Biochemist: The target is the Plancto ver chp (verruc plancto-restricted) protein from Akkermansiaceae: MEFANCFEDGVELACRKDPRFKADAYDFLRKAMDVATERYACSRSNKHLSAEELYIGCCAHALEEYGPLAKLVLQSWGVRSSEDVGCLVYNLIEVGIFGKQKGDSQDEFAGLPSMEKILDEPYCPEEQDGCRAQG

The starting antibody Fv, numbered sequentially along each chain, is: VH: EVQLLESGGGLVQPGGSLRLSCAASGLTSLLYIDTWVRQAPGKGLEWVSGISLFLKKTYYADSVKGRFTISRDNSKNTLYLQMNSLRAEDTAVYYCAKQDLLYLDIDYWGQGTLVTVSS VL: DIQMTQSPSSLSASVGDRVTITCRSSQGIDINLAWYQQKPEKAPQSLIYAANKLQSGVPSRFSGSGSGTDFTLTISNLQPEDFATYYCQQALTMPATFGGGTKVEIK

In silico complex, binder last:
């Protein structure tokens, strides 16, 4: 089993093992983990992120960085779903960059709300109570 | 049209308990945190508690942690705040609100219900 | 928790004036700041999110600016209906926190 000594080398190894995802996806994930922790876990003593927290943190970070283009940018890196976010996480676990915590499972990323719907909802063309104008 | 209607406010003695309810209509998105914000008479706004169905997490201000419990009945689209061990400083108008899960600002506010804690 | 400090606590101004309200956070919050208007005996209403983005239906005489720790709400061409108390809110992290409010009184 091949292990990496730093994040950059880990990303290169993950990309070789799994060509579905570009290196940019892993750089994005690292920043999104910081965003999720700050937004949803900062006030609690256990700052371990759930799959749901990391996933919605990814969506929030993508909208903040790319606005209405968030879906297309993530798709250009191979990221289309919550399951893809799970794959990025577990690819980095496999190469030794991330540690797996007891009780964590990749299956926790399955069945979460559609990434496409979450990233499109703020910019829907009709003015609805659930929609918000992008400024 | 989104509507948030609070109920359950009233007069209660220190150490007592009260349960607030908030009935919501016109909005069913999982992308909101159901939130309580309070305002003591003549004072500013204080965030009290929130619950996210999506994240399956509850959040509390330090001032109420251990005394207040937030919950939802999803079948009735109704938010609750169980307030125990009430103190005079809990006297306030309590608003229910919908806080955007991604932007964390508040999009919708109810009209408020008054809780008075006095001897 | 992130502390939010508003100033001034109150101000008086005439119709047509330009007024400025400031909000400072105890730590960096990037652009994650919202502004609310509250009229007497009413619930607050959203004005601005993400520091400078107007909510739907808010008059263009309202504007927000700032990033990091220092933020400003500006009301140009003050109108009689703008008599209210204004609150900022950090929108970076849970739990949310509010500034102490600024009461705007119309002369």

Structural biologist: Every structure and outcome here is computed, and none is measured.

Biochemist: Would the variant with heavy L53Q and light T93N hurt the antibody's grip?

Structural biologist: No, it is predicted to improve it, and it becomes the incumbent. In CDR-L3, light Thr93 hydrogen-bonds to the backbone of target Glu38. Asn93 also bonds to Glu38 and additionally rests against target Glu38, Arg39 and Cys42. Heavy position 53, in CDR-H2, makes no lasting contact either way, so the asparagine offers the more visible explanation, though neither swap is isolated.

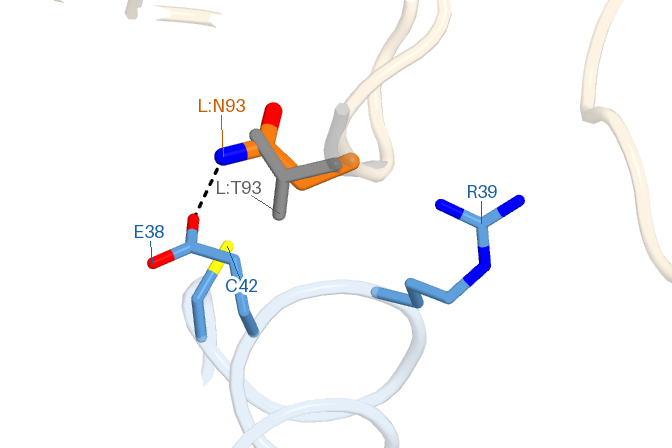
Light T93N beside target Glu38, Arg39 and Cys42, with the old side chain gray, the new one orange and target residues blue. The close-ups each come from a single predicted structure, whose polar contacts are dashed; a bond that most other predictions lack is treated as absent in the text.

Biochemist: Should heavy D100P go into affinity maturation?

Structural biologist: No, it seems to undermine predicted binding severely. Heavy Asp100, in CDR-H3, forms a salt bridge with target Arg132. Proline finds no stable partner, and the antibody sits differently. Beyond removing a charge, its rigid ring may distort the loop.

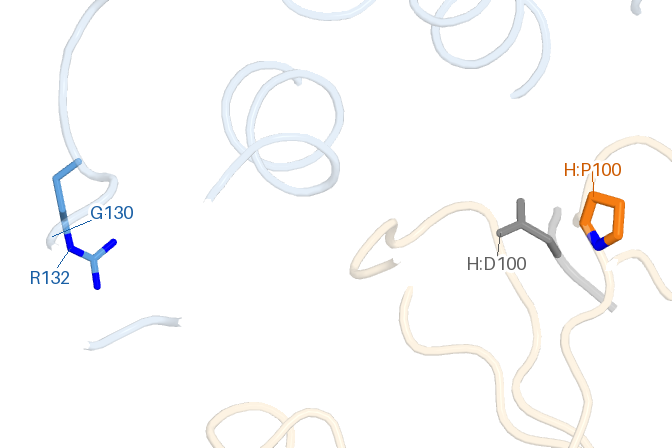
Heavy D100P with target Gly130 and Arg132.

Biochemist: True or false: heavy F54D with heavy Y59R would favor binding relative to the incumbent.

Structural biologist: False; modelled binding is far worse. In CDR-H2, heavy Phe54 lies against target Glu52, Ile56 and Pro113, while heavy Tyr59 hydrogen-bonds to the backbone of target Tyr40. The variant cannot be placed reliably. Aspartate probably suits neither the nonpolar patch nor the neighboring glutamate, but losing the tyrosine could matter too.

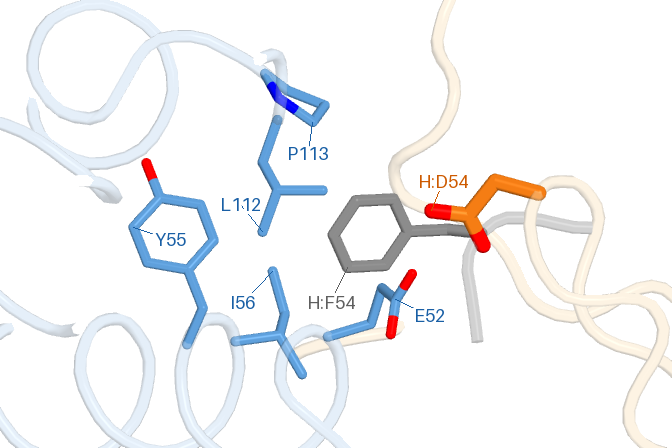
Heavy F54D laid onto the earlier pose, with target Glu52, Ile56 and Pro113.

Biochemist: Would heavy L31S plus heavy L55E loosen the hold?

Structural biologist: Yes, binding is expected to weaken sharply. Heavy Leu31 in CDR-H1 touches target Ile118, and heavy Leu55 in CDR-H2 nestles against target Tyr40, Glu52 and Glu53. No convincing complex emerges after the swaps. Both remove nonpolar surface, and the two target glutamates may repel the new one.

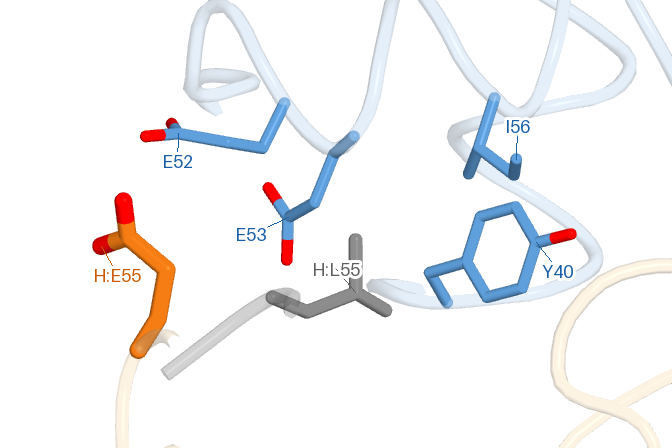
Heavy L55E laid onto the earlier pose, with target Tyr40, Glu52 and Glu53.

Biochemist: Do heavy G26Y and heavy L31F belong in the maturation round?

Structural biologist: No, predicted binding falls steeply. Both sit in CDR-H1, where Gly26 only grazes target Asp129 and Leu31 meets target Ile118. With two aromatic rings added, the binding arrangement becomes uncertain. Crowding or lost glycine flexibility could be responsible.

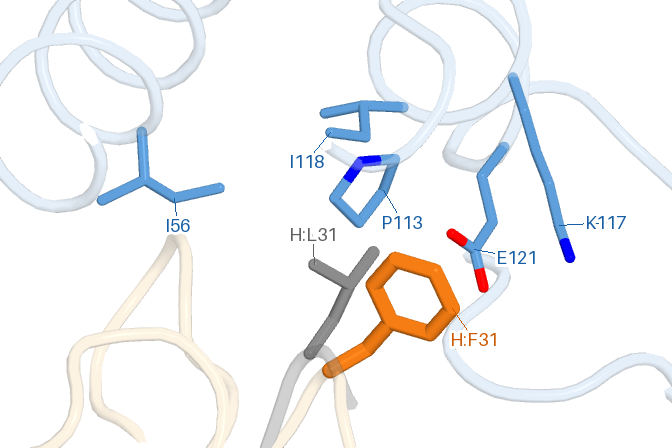
Heavy L31F laid onto the earlier pose, with target Pro113, Lys117 and Ile118.

Biochemist: True or false: heavy F54W together with heavy L101E would favor binding.

Structural biologist: False; the prediction strongly disfavors it. Heavy Leu101 in CDR-H3 bonds through its backbone to target Tyr40 and, like heavy Phe54, covers target Ile56. The variant has no dependable placement. I suspect a cost for burying charge beside isoleucine, for tryptophan's bulk, or both.

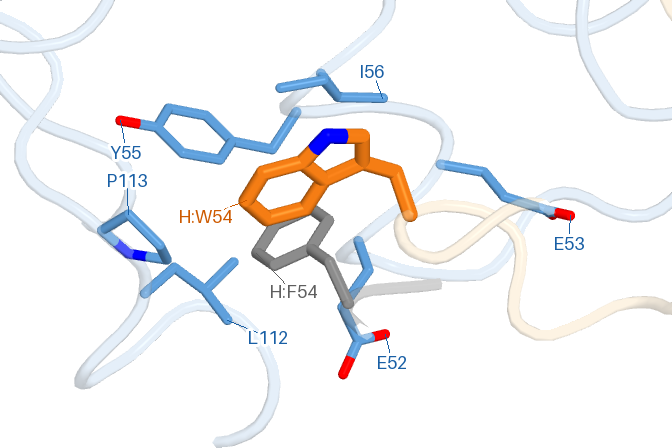
Heavy F54W laid onto the earlier pose, with target Glu52, Ile56 and Pro113.

Biochemist: Would heavy F54L alone hurt the grip?

Structural biologist: No, computed binding improves, making this the incumbent. Heavy Leu54 gives up phenylalanine's contact with target Glu52 but keeps Ile56 and Pro113, and neighboring heavy Leu55 now reaches target Ile56 too. A smaller hydrophobic side chain apparently lets the loop settle more snugly on this patch.

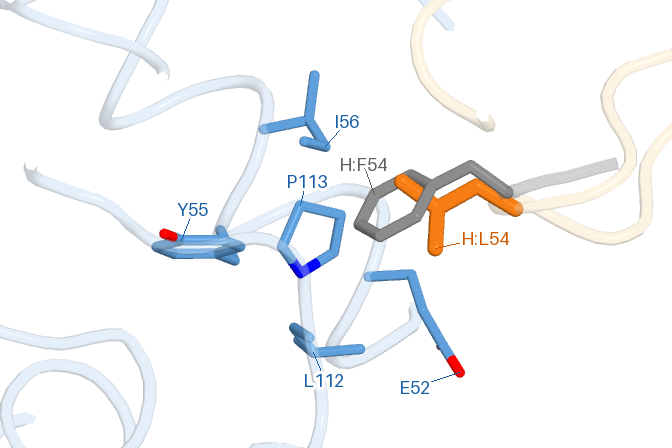
Heavy F54L with target Glu52, Ile56 and Pro113.

Biochemist: Should heavy Y59K and heavy D105W go forward?

Structural biologist: No, they are predicted to damage binding badly. They remove heavy Tyr59, which bonds to target Tyr40's backbone, and heavy Asp105 in CDR-H3, which pairs with target Arg132. No trustworthy structure shows what replaces those contacts. Lysine may be a poor substitute in that bond, or tryptophan may not fit.

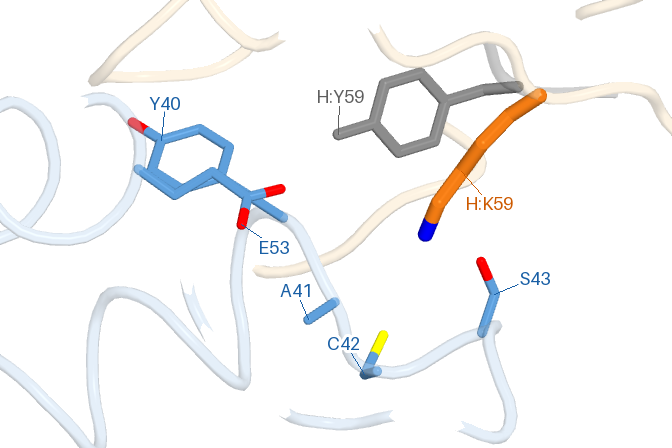
Heavy Y59K laid onto the earlier pose, with target Tyr40, Cys42 and Glu53.

Biochemist: True or false: heavy D105S with light L92F would beat the incumbent.

Structural biologist: False; expected binding is about the same, so the incumbent stays. Heavy Ser105 replaces the salt bridge to target Arg132 with a hydrogen bond, and light Phe92 in CDR-L3 leans on target Glu38 as leucine does. New contacts elsewhere, with target Leu63, Glu64 and Pro122, may offset the lost charge pairing.

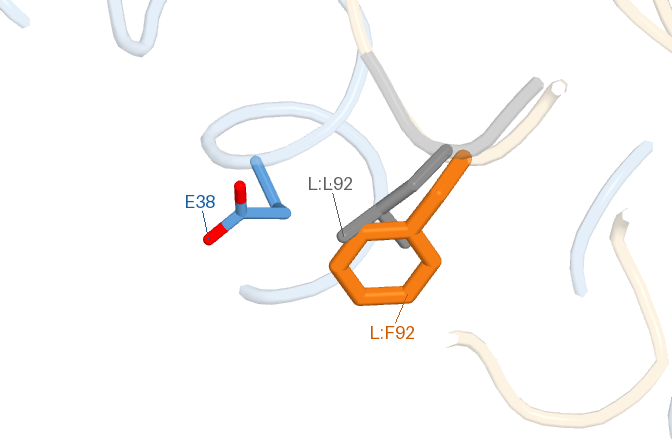
Light L92F with target Glu38.

Biochemist: Would heavy L55K plus light L92V weaken the hold?

Structural biologist: Yes, drastically, according to the prediction. Heavy Leu55 fits against target Tyr40, Glu52, Glu53 and Ile56, and light Leu92 against target Glu38. Neither replacement keeps a steady contact, and the pose changes. Despite the nearby acids, heavy position 55 may need nonpolar packing more than positive charge, although the shorter light Val92 could share the blame.

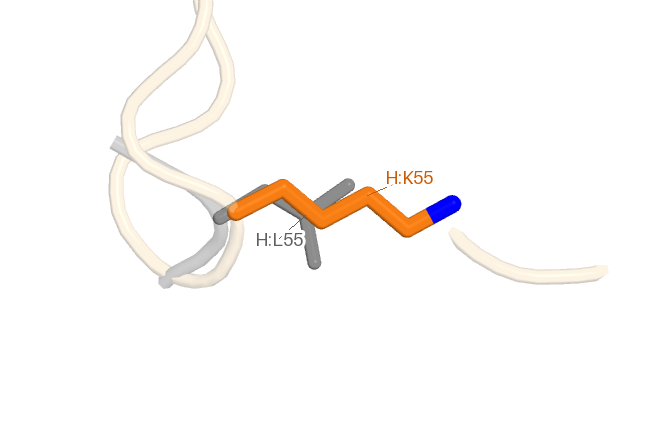
Heavy L55K, with the old binder laid onto the new pose.

Biochemist: Should heavy L104F and heavy D107G enter maturation?

Structural biologist: They are optional; modelled binding hardly moves, and neither is kept. In CDR-H3, heavy Phe104 retains leucine's contact with target Arg39 and adds Tyr40, while heavy Gly107 gives up a salt bridge to target Arg132. Light Asn93 and Met94 also lose hydrogen bonds to target Glu38 and Arg39, respectively. Gains and losses plausibly cancel.

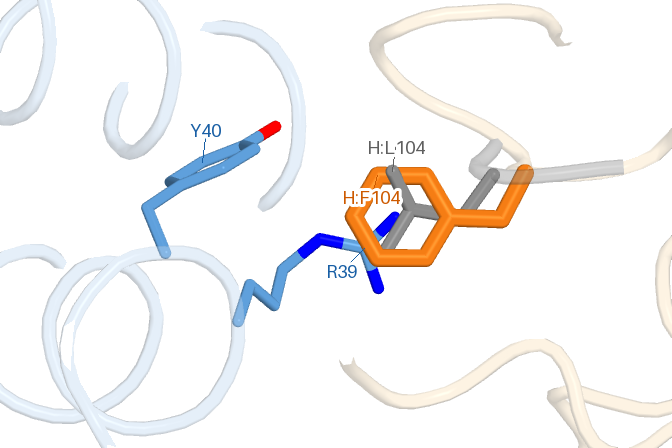
Heavy L104F with target Arg39 and Tyr40.

Biochemist: True or false: light S56T with light N93Y would favor binding.

Structural biologist: False; predicted binding is weaker. Light Tyr93 still touches target Glu38, Arg39 and Cys42 but lacks asparagine's hydrogen bond to Glu38. In CDR-L2, light Ser56 rests on target Ala133, whereas Thr56 merely brushes target Glu126. Either change might contribute, and the contacts alone do not settle why.

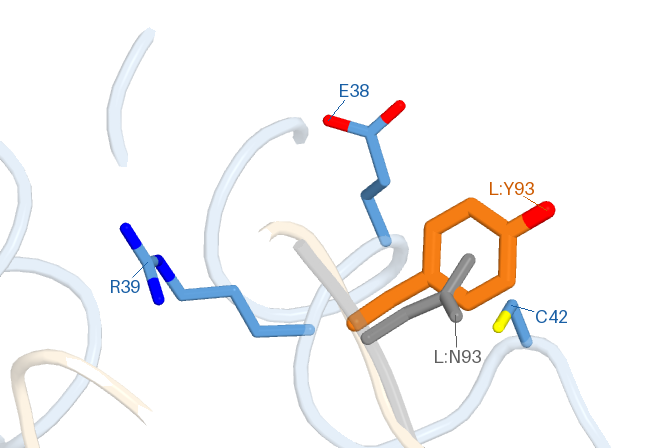
Light N93Y with target Glu38, Arg39 and Cys42.

Biochemist: Would heavy L102W hurt the grip?

Structural biologist: Yes, the computed loss is large. Heavy Leu102 in CDR-H3 bonds through its backbone to target Arg39 and tucks its side chain among target Cys59, Ala60 and Ile118, all in helices. Tryptophan leaves no well-defined complex, suggesting that this recess accommodates leucine but not a double ring.

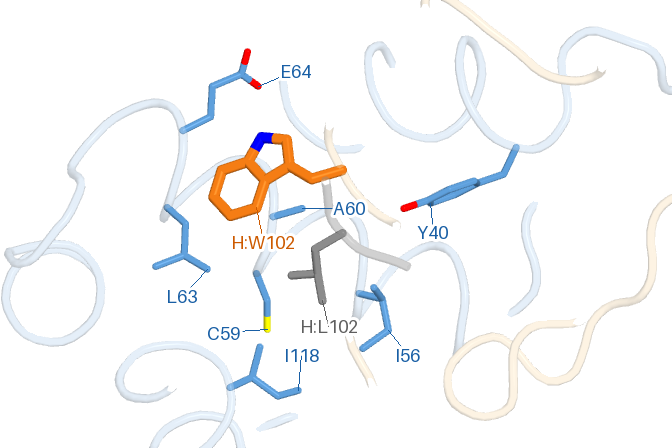
Heavy L102W laid onto the earlier pose, with target Cys59, Ala60 and Ile118.

Biochemist: Are heavy L54V and heavy K57V worth taking into maturation?

Structural biologist: They are optional; predicted binding is essentially unchanged, and the incumbent stands. Heavy Val54 preserves leucine's contacts with target Ile56 and Pro113. Heavy Lys57, also in CDR-H2, pairs with target Glu53 but sits near positive Arg44. Valine scarcely reaches either, so it probably sheds an attraction and a repulsion together.

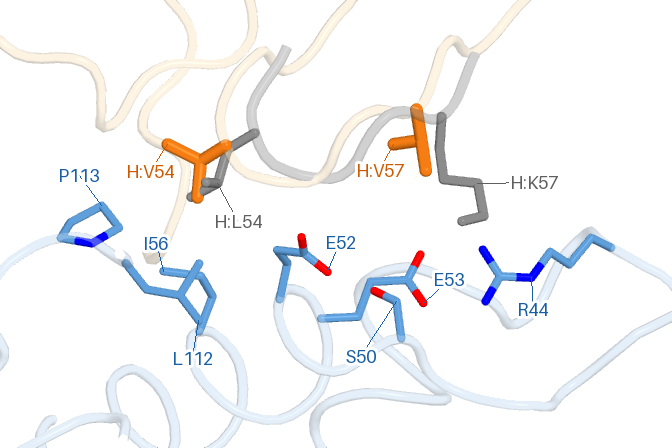
Heavy L54V and K57V with target Arg44, Glu53, Ile56 and Pro113.

Biochemist: True or false: light D30R with light M94V would favor binding over the incumbent.

Structural biologist: True, by prediction, and both are kept. In CDR-L1, light Asp30 sits near the like charge of target Glu64, whereas Arg30 forms salt bridges with target Glu38 and Glu64. Light Val94 in CDR-L3 keeps methionine's backbone-to-backbone bond with target Arg39. Heavy Leu102 gains contact with target Leu63, although light Asn93 loses its hydrogen bond. Turning repulsion into attraction is a plausible explanation, but the two swaps cannot be separated.

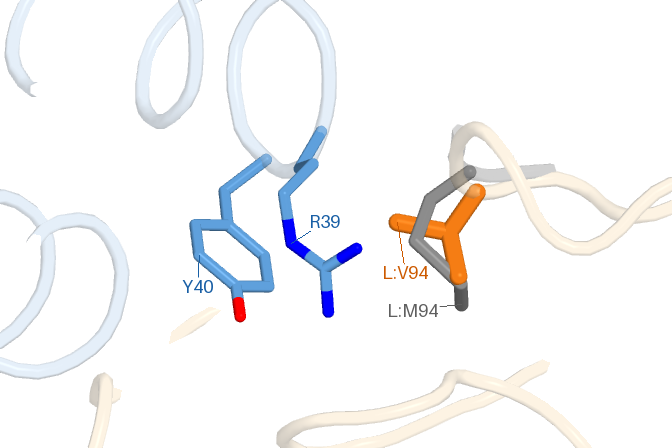
Light M94V with target Arg39 and Tyr40.

Biochemist: Would heavy K57S plus heavy D100H loosen the hold?

Structural biologist: No, binding is expected to hold steady, and the incumbent remains. Heavy Ser57 largely withdraws from target Arg44 and Glu53. Heavy His100 loses the salt bridge to target Arg132 but lies against that residue and hydrogen-bonds to target Glu121. The acid thus looks replaceable, which suggests that proline's problem is loop shape.

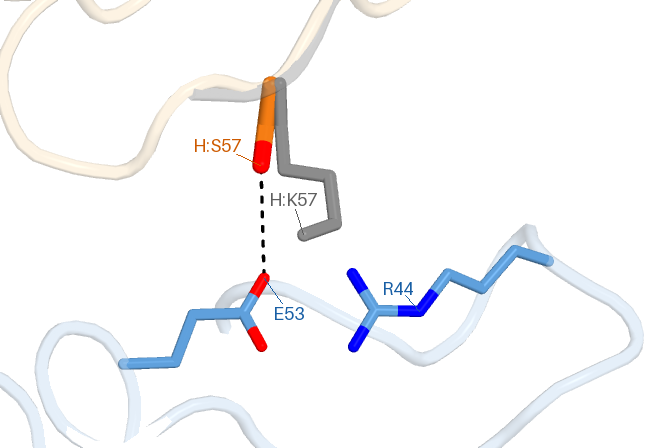
Heavy K57S with target Arg44 and Glu53.

Biochemist: Which design comes out best overall?

Structural biologist: The one carrying heavy L53Q and F54L with light D30R, T93N and M94V. It is predicted to bind far better than the start, with a confidently modelled interface: VH: EVQLLESGGGLVQPGGSLRLSCAASGLTSLLYIDTWVRQAPGKGLEWVSGISQLLKKTYYADSVKGRFTISRDNSKNTLYLQMNSLRAEDTAVYYCAKQDLLYLDIDYWGQGTLVTVSS VL: DIQMTQSPSSLSASVGDRVTITCRSSQGIRINLAWYQQKPEKAPQSLIYAANKLQSGVPSRFSGSGSGTDFTLTISNLQPEDFATYYCQQALNVPATFGGGTKVEIK

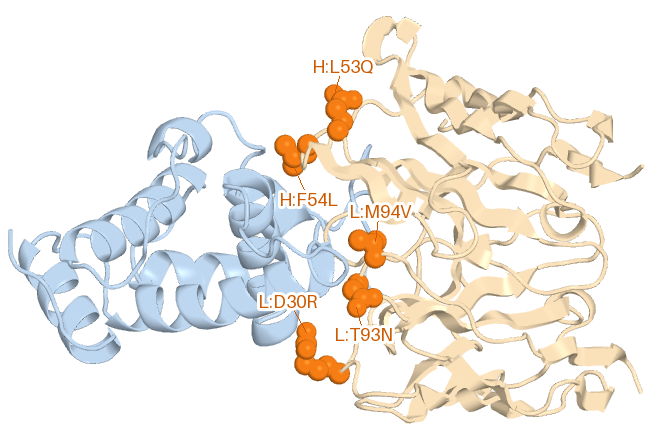
The final complex, with the target pale blue, the binder pale orange and side chains that differ from the start as orange spheres.

Biochemist: What does this target want from a binder?

Structural biologist: The predictions favor modestly sized aliphatic side chains at the center. Heavy Leu31, Leu54, Leu55, Leu101 and Leu102 cover the nonpolar surface around target Ile56, Ala60, Pro113 and Ile118. Single swaps give the clearest evidence: leucine outperforms phenylalanine at heavy 54 and tryptophan at heavy 102. Hydrogen bonds from heavy Tyr59 and the backbones of heavy Leu101, heavy Leu102 and light Val94 hold target Arg39 and Tyr40.

Around that center, the favored design has a small polar residue at light 93 and complementary charges: light Arg30 facing target Glu38 and Glu64, heavy Lys56 facing target Glu52, and heavy Asp100, Asp105 and Asp107 around target Arg132. Each of those aspartates can be replaced in a paired swap with little predicted change, as can heavy Lys57.

The predictions argue against proline at heavy 100 and tryptophan at heavy 102. Less certainly, because the swaps come in pairs, they also discourage charge at heavy 54, 55 or 101, basic replacements for heavy Tyr59, and aromatic bulk in CDR-H1, at heavy 105 or at light 93.